The target is the GA module-containing protein of Staphylococcus aureus.

Target sequence: GSKFINEDKPQKDAYQAAVQQAKDLINNTGNPTLDKSQVEQLTQEVKTAKDNLHGDQKLARHQQQAVTTVNALPNLNLAHQQALTDAIKAAPTRTQLAPHVHTATELDHALVTLKNSVDHVNVDIVEPT

Starting binder sequence: NKKEKILEAFYKEEDKIHKDLYDKAKAKGLSPDNIDDKDPDDYFDSVLKAAKKYKKKIDEEEKKQ

All structures and binding outcomes here are computed predictions, not laboratory measurements.

Trial 1 swaps D41→G in the binder's second helix, and the model expects binding to hold. The aspartate forms salt bridges with target R61 and R94 and a hydrogen bond with H62, whereas glycine only grazes H62. A new hydrogen bond from the backbone of binder D36 to target R94 may offset the loss. The starting sequence remains the working design.

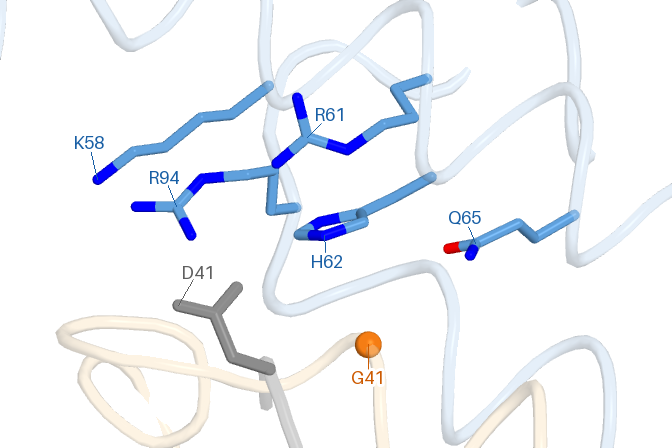
D41→G beside target K58, R61, H62, Q65 and R94, with the old side chain gray, the new one orange and target residues blue. These views use one predicted model apiece and draw its polar contacts as dashes; the text follows the consensus of the predictions, so the two can differ.

Trial 2 makes L48→K, also in the second helix. In simulations of the complex, this variant is predicted to bind far more favorably than the working design. Leucine rests against target Q65 and T68, while lysine lies along T68 and T69 and hydrogen-bonds to T68. Its long stem and polar tip plausibly suit these threonines, which offer both methyl and hydroxyl groups.

Contacts shift elsewhere too. Binder L7 and F10 gain packing against target V112 and P74, and binder D37 gains a salt bridge to target R61. Meanwhile, binder D41, F44 and D45 lose their respective links to target R94, A98 and R61. K48 enters the working design.

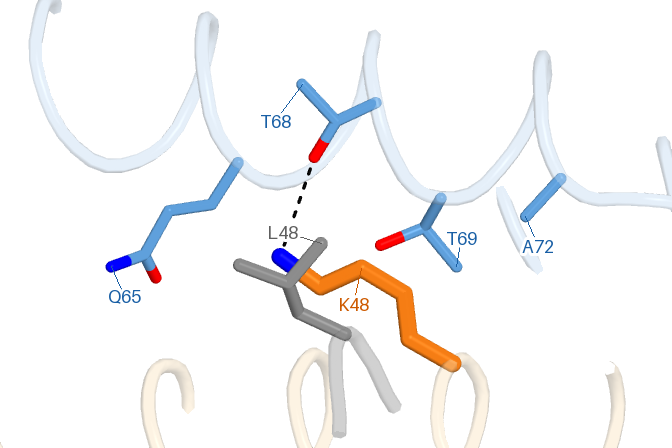
L48→K beside target Q65, T68, T69 and A72.

Trial 3 tries A51→V, one turn further along. The predicted outcome is a large loss of binding. Alanine sits against target A72, but valine only skims T69 and A72, and binder L7 and F10 lose their new packing. The branched side chain may be too bulky for this close approach, so A51 stays.

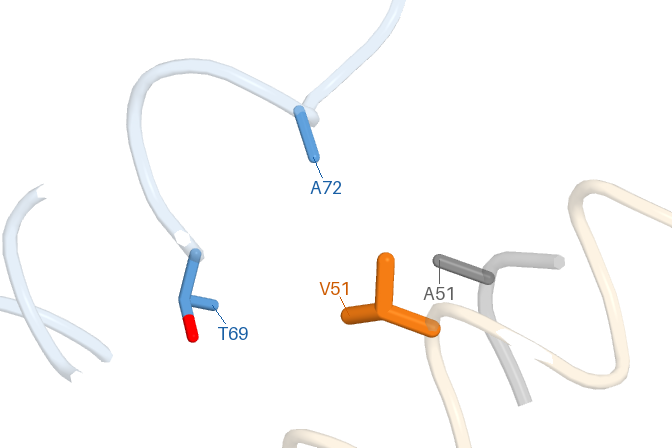
A51→V beside target T69 and A72.

Trial 4 moves to the first helix with Y11→S. The prediction: a large loss of affinity. Tyrosine lies against target T105, D108 and H109 and hydrogen-bonds to N75 and D108. The variant cannot be placed reliably, so its contacts are unknown, but serine is probably too short to replace either the ring or its distant hydroxyl. Y11 is kept.

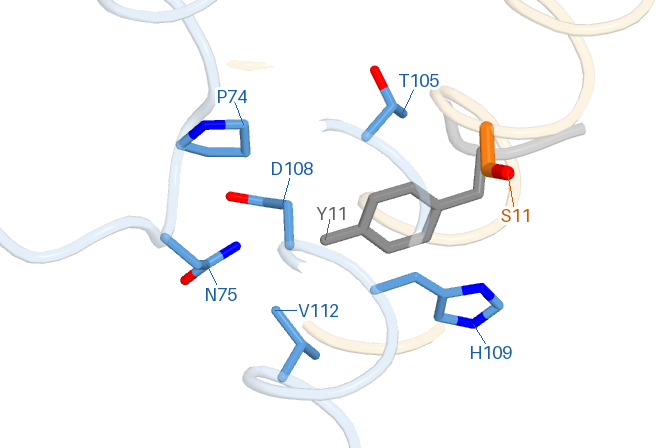
Y11→S overlaid on the working design's pose, near target N75, T105, D108 and H109.

Trial 5 tests D37→E in the second helix, and the model expects binding to fall sharply. Aspartate makes salt bridges to target R61 and R94 and hydrogen-bonds to H62. Glutamate instead pairs with target K58 and R61 and comes near the negative charge of target D8. The extra carbon seems to carry the same charge to a less suitable spot. D37 stays.

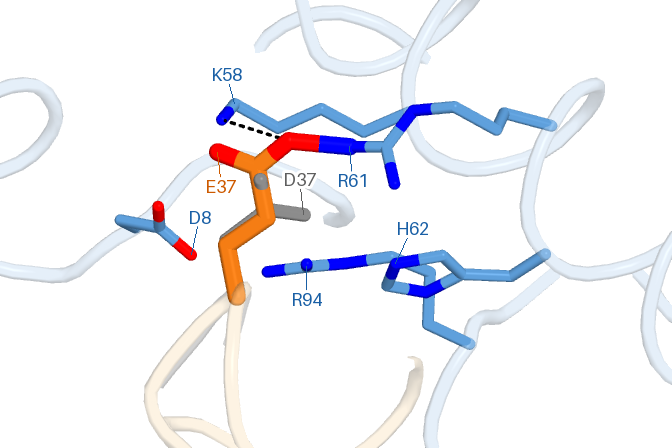
D37→E among target D8, K58, R61, H62 and R94.

Trial 6 makes Y43→W in the same helix. In simulations, the variant is expected to bind far less favorably than the working design. Tyrosine nestles against target A98 and V101, while tryptophan yields no dependable arrangement of the complex. The larger ring may not fit there, and the swap is dropped.

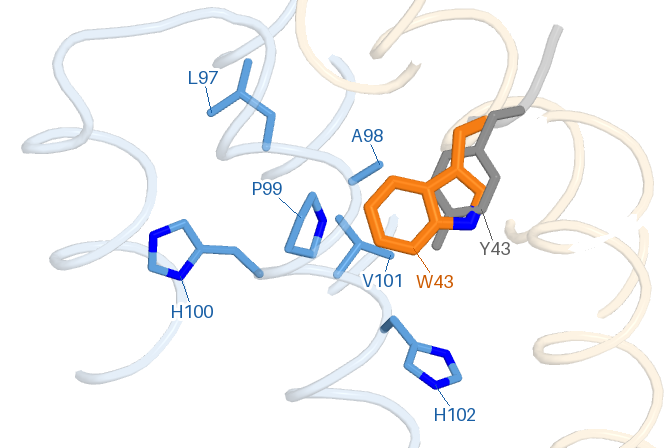
Y43→W overlaid on the working design's pose, near target L97, A98, V101 and H102.

Trial 7 revisits position 48 with K48→T, and the computed outcome is a loss of binding. Threonine touches target Q65, giving up lysine's contacts with T68 and T69, and binder L7, F10 and Y11 lose contacts too. Since neither leucine nor the polar threonine matches lysine, reach probably matters here. K48 remains.

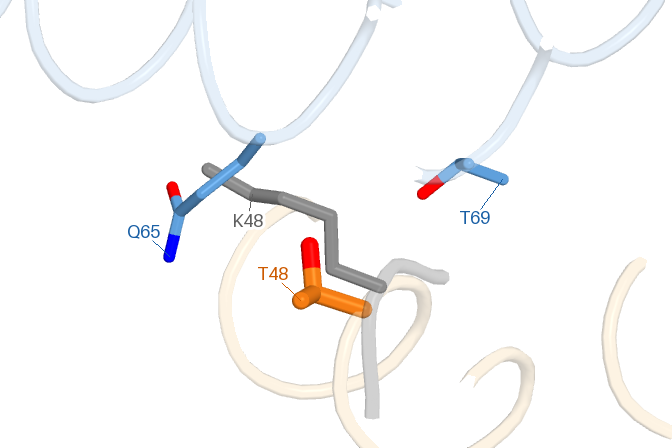
K48→T beside target Q65 and T69, with the earlier binder overlaid on the new pose.

Trial 8 places D33→I in the loop between the binder's helices. The predicted result: much lower affinity. Aspartate only brushes target T95, and the variant has no trustworthy pose, so the contacts do not explain the drop. One possibility is that the loop's shape depends on a small polar residue. D33 is retained.

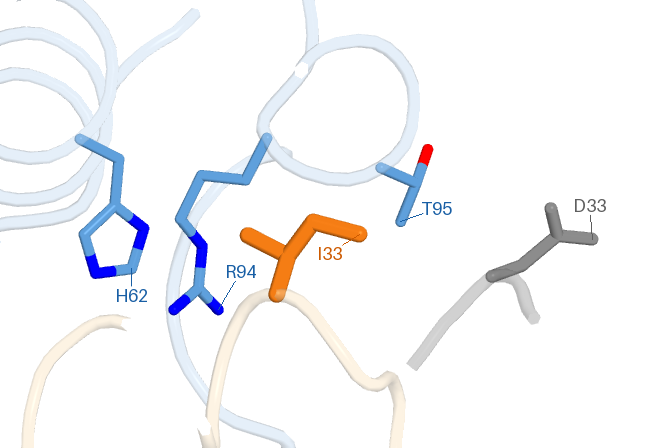
D33→I overlaid on the working design's pose, near target H62, R94 and T95.

Trial 9 swaps E14→T in the first helix, and the model expects binding to fall. Glutamate hydrogen-bonds to target H102 and lies against H102 and T105. Threonine, apparently too short, keeps no consistent contact, and binder Y11 also loses its packing against target T105. E14 stays.

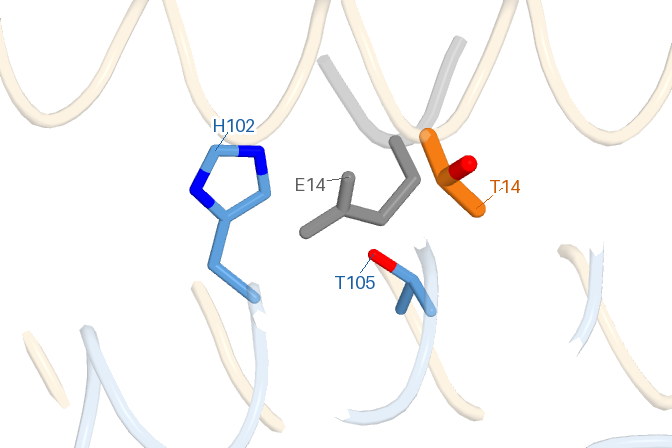
E14→T beside target H102 and T105.

Trial 10 tries E8→Y, earlier in that helix. The variant is predicted to bind much less favorably than the working design. Glutamate rests on target H109 and hydrogen-bonds to it. Tyrosine loses that bond, but touches target H109 and V112 and bonds to N116. Binder E4, L7 and F10 all lose packing, which suggests that the ring gains contacts at its neighbors' expense. E8 is kept.

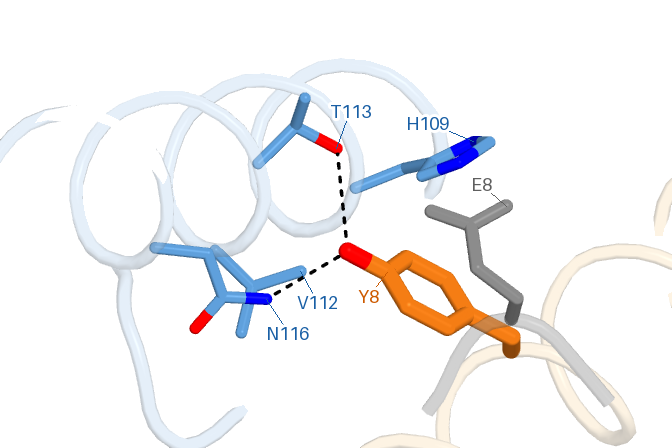
E8→Y beside target H109, V112, T113 and N116.

Trial 11 makes D37→W, and the predicted outcome is a steep loss of binding. The salt bridges to target R61 and R94 and the bonding to H62 vanish from this position, and tryptophan finds no lasting partner. Binder D36 picks up target R94, but binder K48 leaves target T68. A bulky neutral ring seems a poor substitute for a short acid facing arginines. D37 remains.

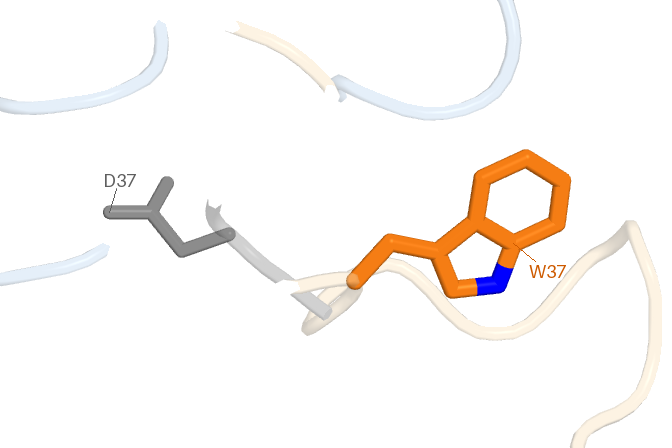
D37→W with the earlier binder overlaid on the new pose and no target residue close enough to draw.

Trial 12 tests D15→Y in the first helix. The prediction: a large drop in affinity. Aspartate has only glancing contact with target H102, and the model cannot settle on a placement for the variant, leaving the cause unclear. The working design keeps D15.

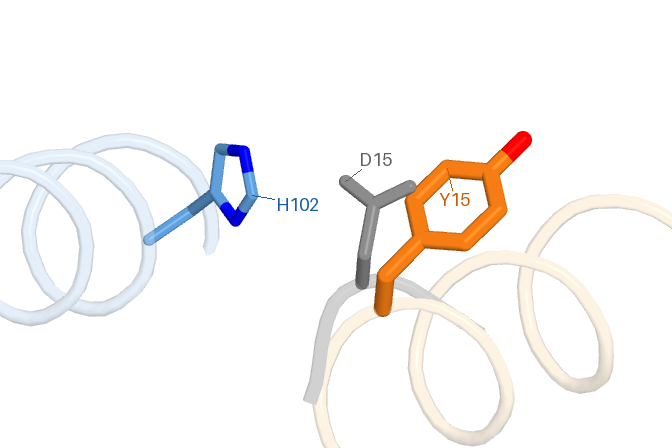
D15→Y overlaid on the working design's pose, near target H102.

Trial 13 swaps P40→F in the second helix, and the model expects binding to rise. Proline touches target H62, whereas phenylalanine covers both H62 and R94. Binder H18 also gains contact with target A98, and binder N34 with target K9 and K12. A larger nonpolar side chain plausibly fills the space by the histidine ring and arginine stem, though removing proline may also relax the helix. F40 joins K48 in the working design.

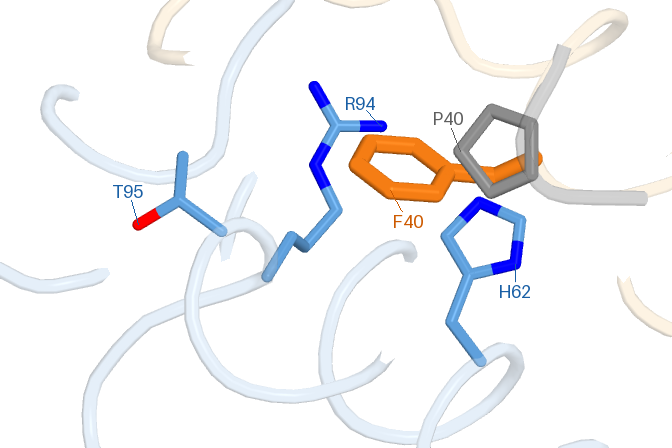
P40→F beside target H62, R94 and T95.

Trial 14 reverses a charge with E14→K. In simulations, this variant is predicted to bind less favorably than the working design. Lysine lies against target T105 and hydrogen-bonds to it, but abandons H102. Threonine also loses H102, so glutamate's bond to that histidine is probably what counts. E14 stays.

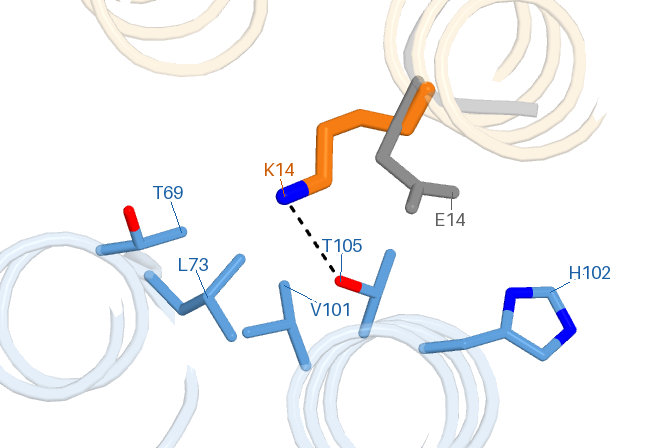
E14→K near target V101, H102 and T105.

Trial 15 tries F40→L, and the computed outcome is no real change in binding. Like phenylalanine, leucine rests against target H62 and R94, although some nearby contacts rearrange. Nonpolar bulk therefore appears sufficient here, with no need for an aromatic ring. F40 is retained.

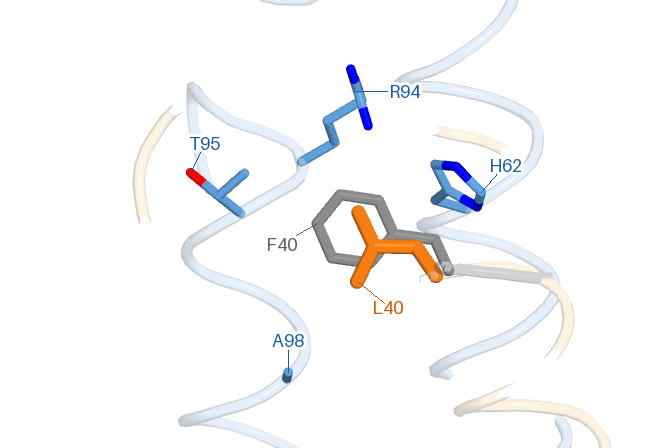
F40→L beside target H62, R94, T95 and A98.

Trial 16 makes D15→H. The predicted result: about the same affinity. Both side chains only graze target H102. The negative charge thus seems dispensable, and the tyrosine result may reflect that residue's greater size. D15 remains.

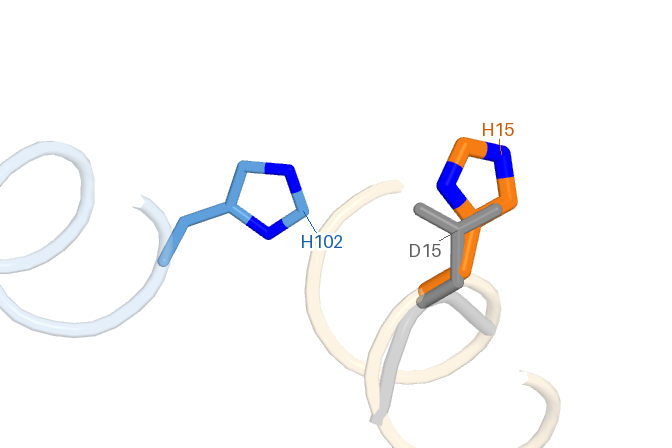
D15→H beside target H102.

Trial 17 swaps A27→K late in the first helix, and the model expects binding to hold. Neither residue makes sustained contact with the target, which probably explains the indifference. A27 stays.

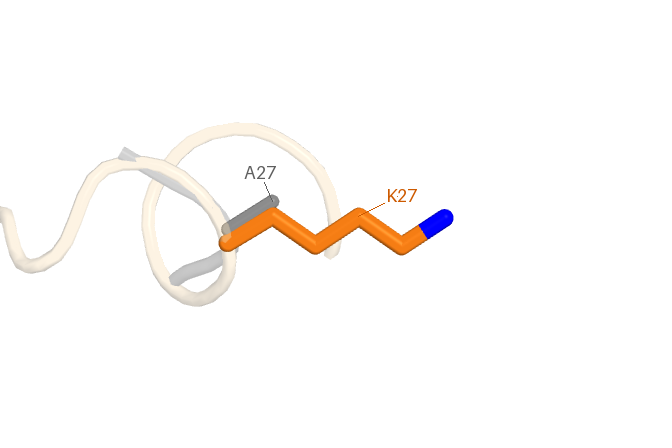
A27→K, with no target residue close enough to draw.

The best design overall carries L48→K and P40→F and is predicted to bind far better than the starting binder.

Final sequence: NKKEKILEAFYKEEDKIHKDLYDKAKAKGLSPDNIDDKDFDDYFDSVKKAAKKYKKKIDEEEKKQ

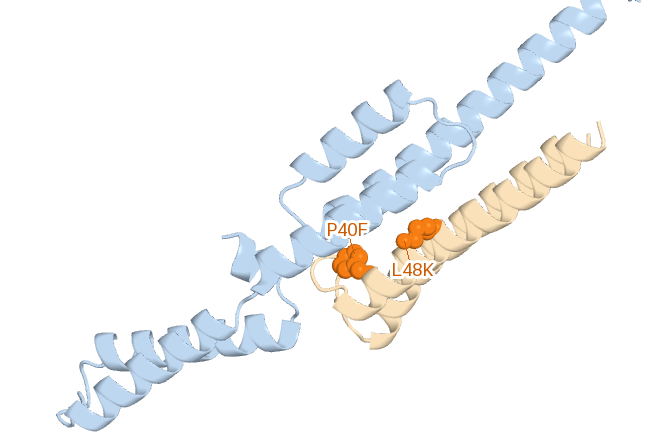
The whole final complex, with the target pale blue, the binder pale orange and the changed side chains, F40 and K48, as orange spheres.

The predictions favor a binder that engages this target with both helices. On the first, they favor tyrosine at position 11, packing along target T105, D108 and H109 while hydrogen-bonding to N75 and D108. Glutamates at binder positions 8 and 14 bond to target H109 and H102, and binder L7 and F10 add nonpolar packing.

On the second helix, they favor a short acid at position 37 facing target R61 and R94, and a sizable nonpolar residue at 40, phenylalanine or leucine, against target H62 and R94. They also prefer tyrosine at binder position 43, a long side chain with a polar tip at 48 to reach target T68 and T69, and a small residue at 51. Binder F44 is well embedded in the modelled interface, though no swap tests it.

The predictions argue against extra bulk at binder positions 8, 37, 43 and 51, shorter side chains at 11, 14 and 48, and lysine at 14. They tolerate the swaps tried at 27 and 41, and histidine at 15. Yet tyrosine at 15 and isoleucine at 33 are both strongly disfavored, so a position with little target contact is not necessarily free to change.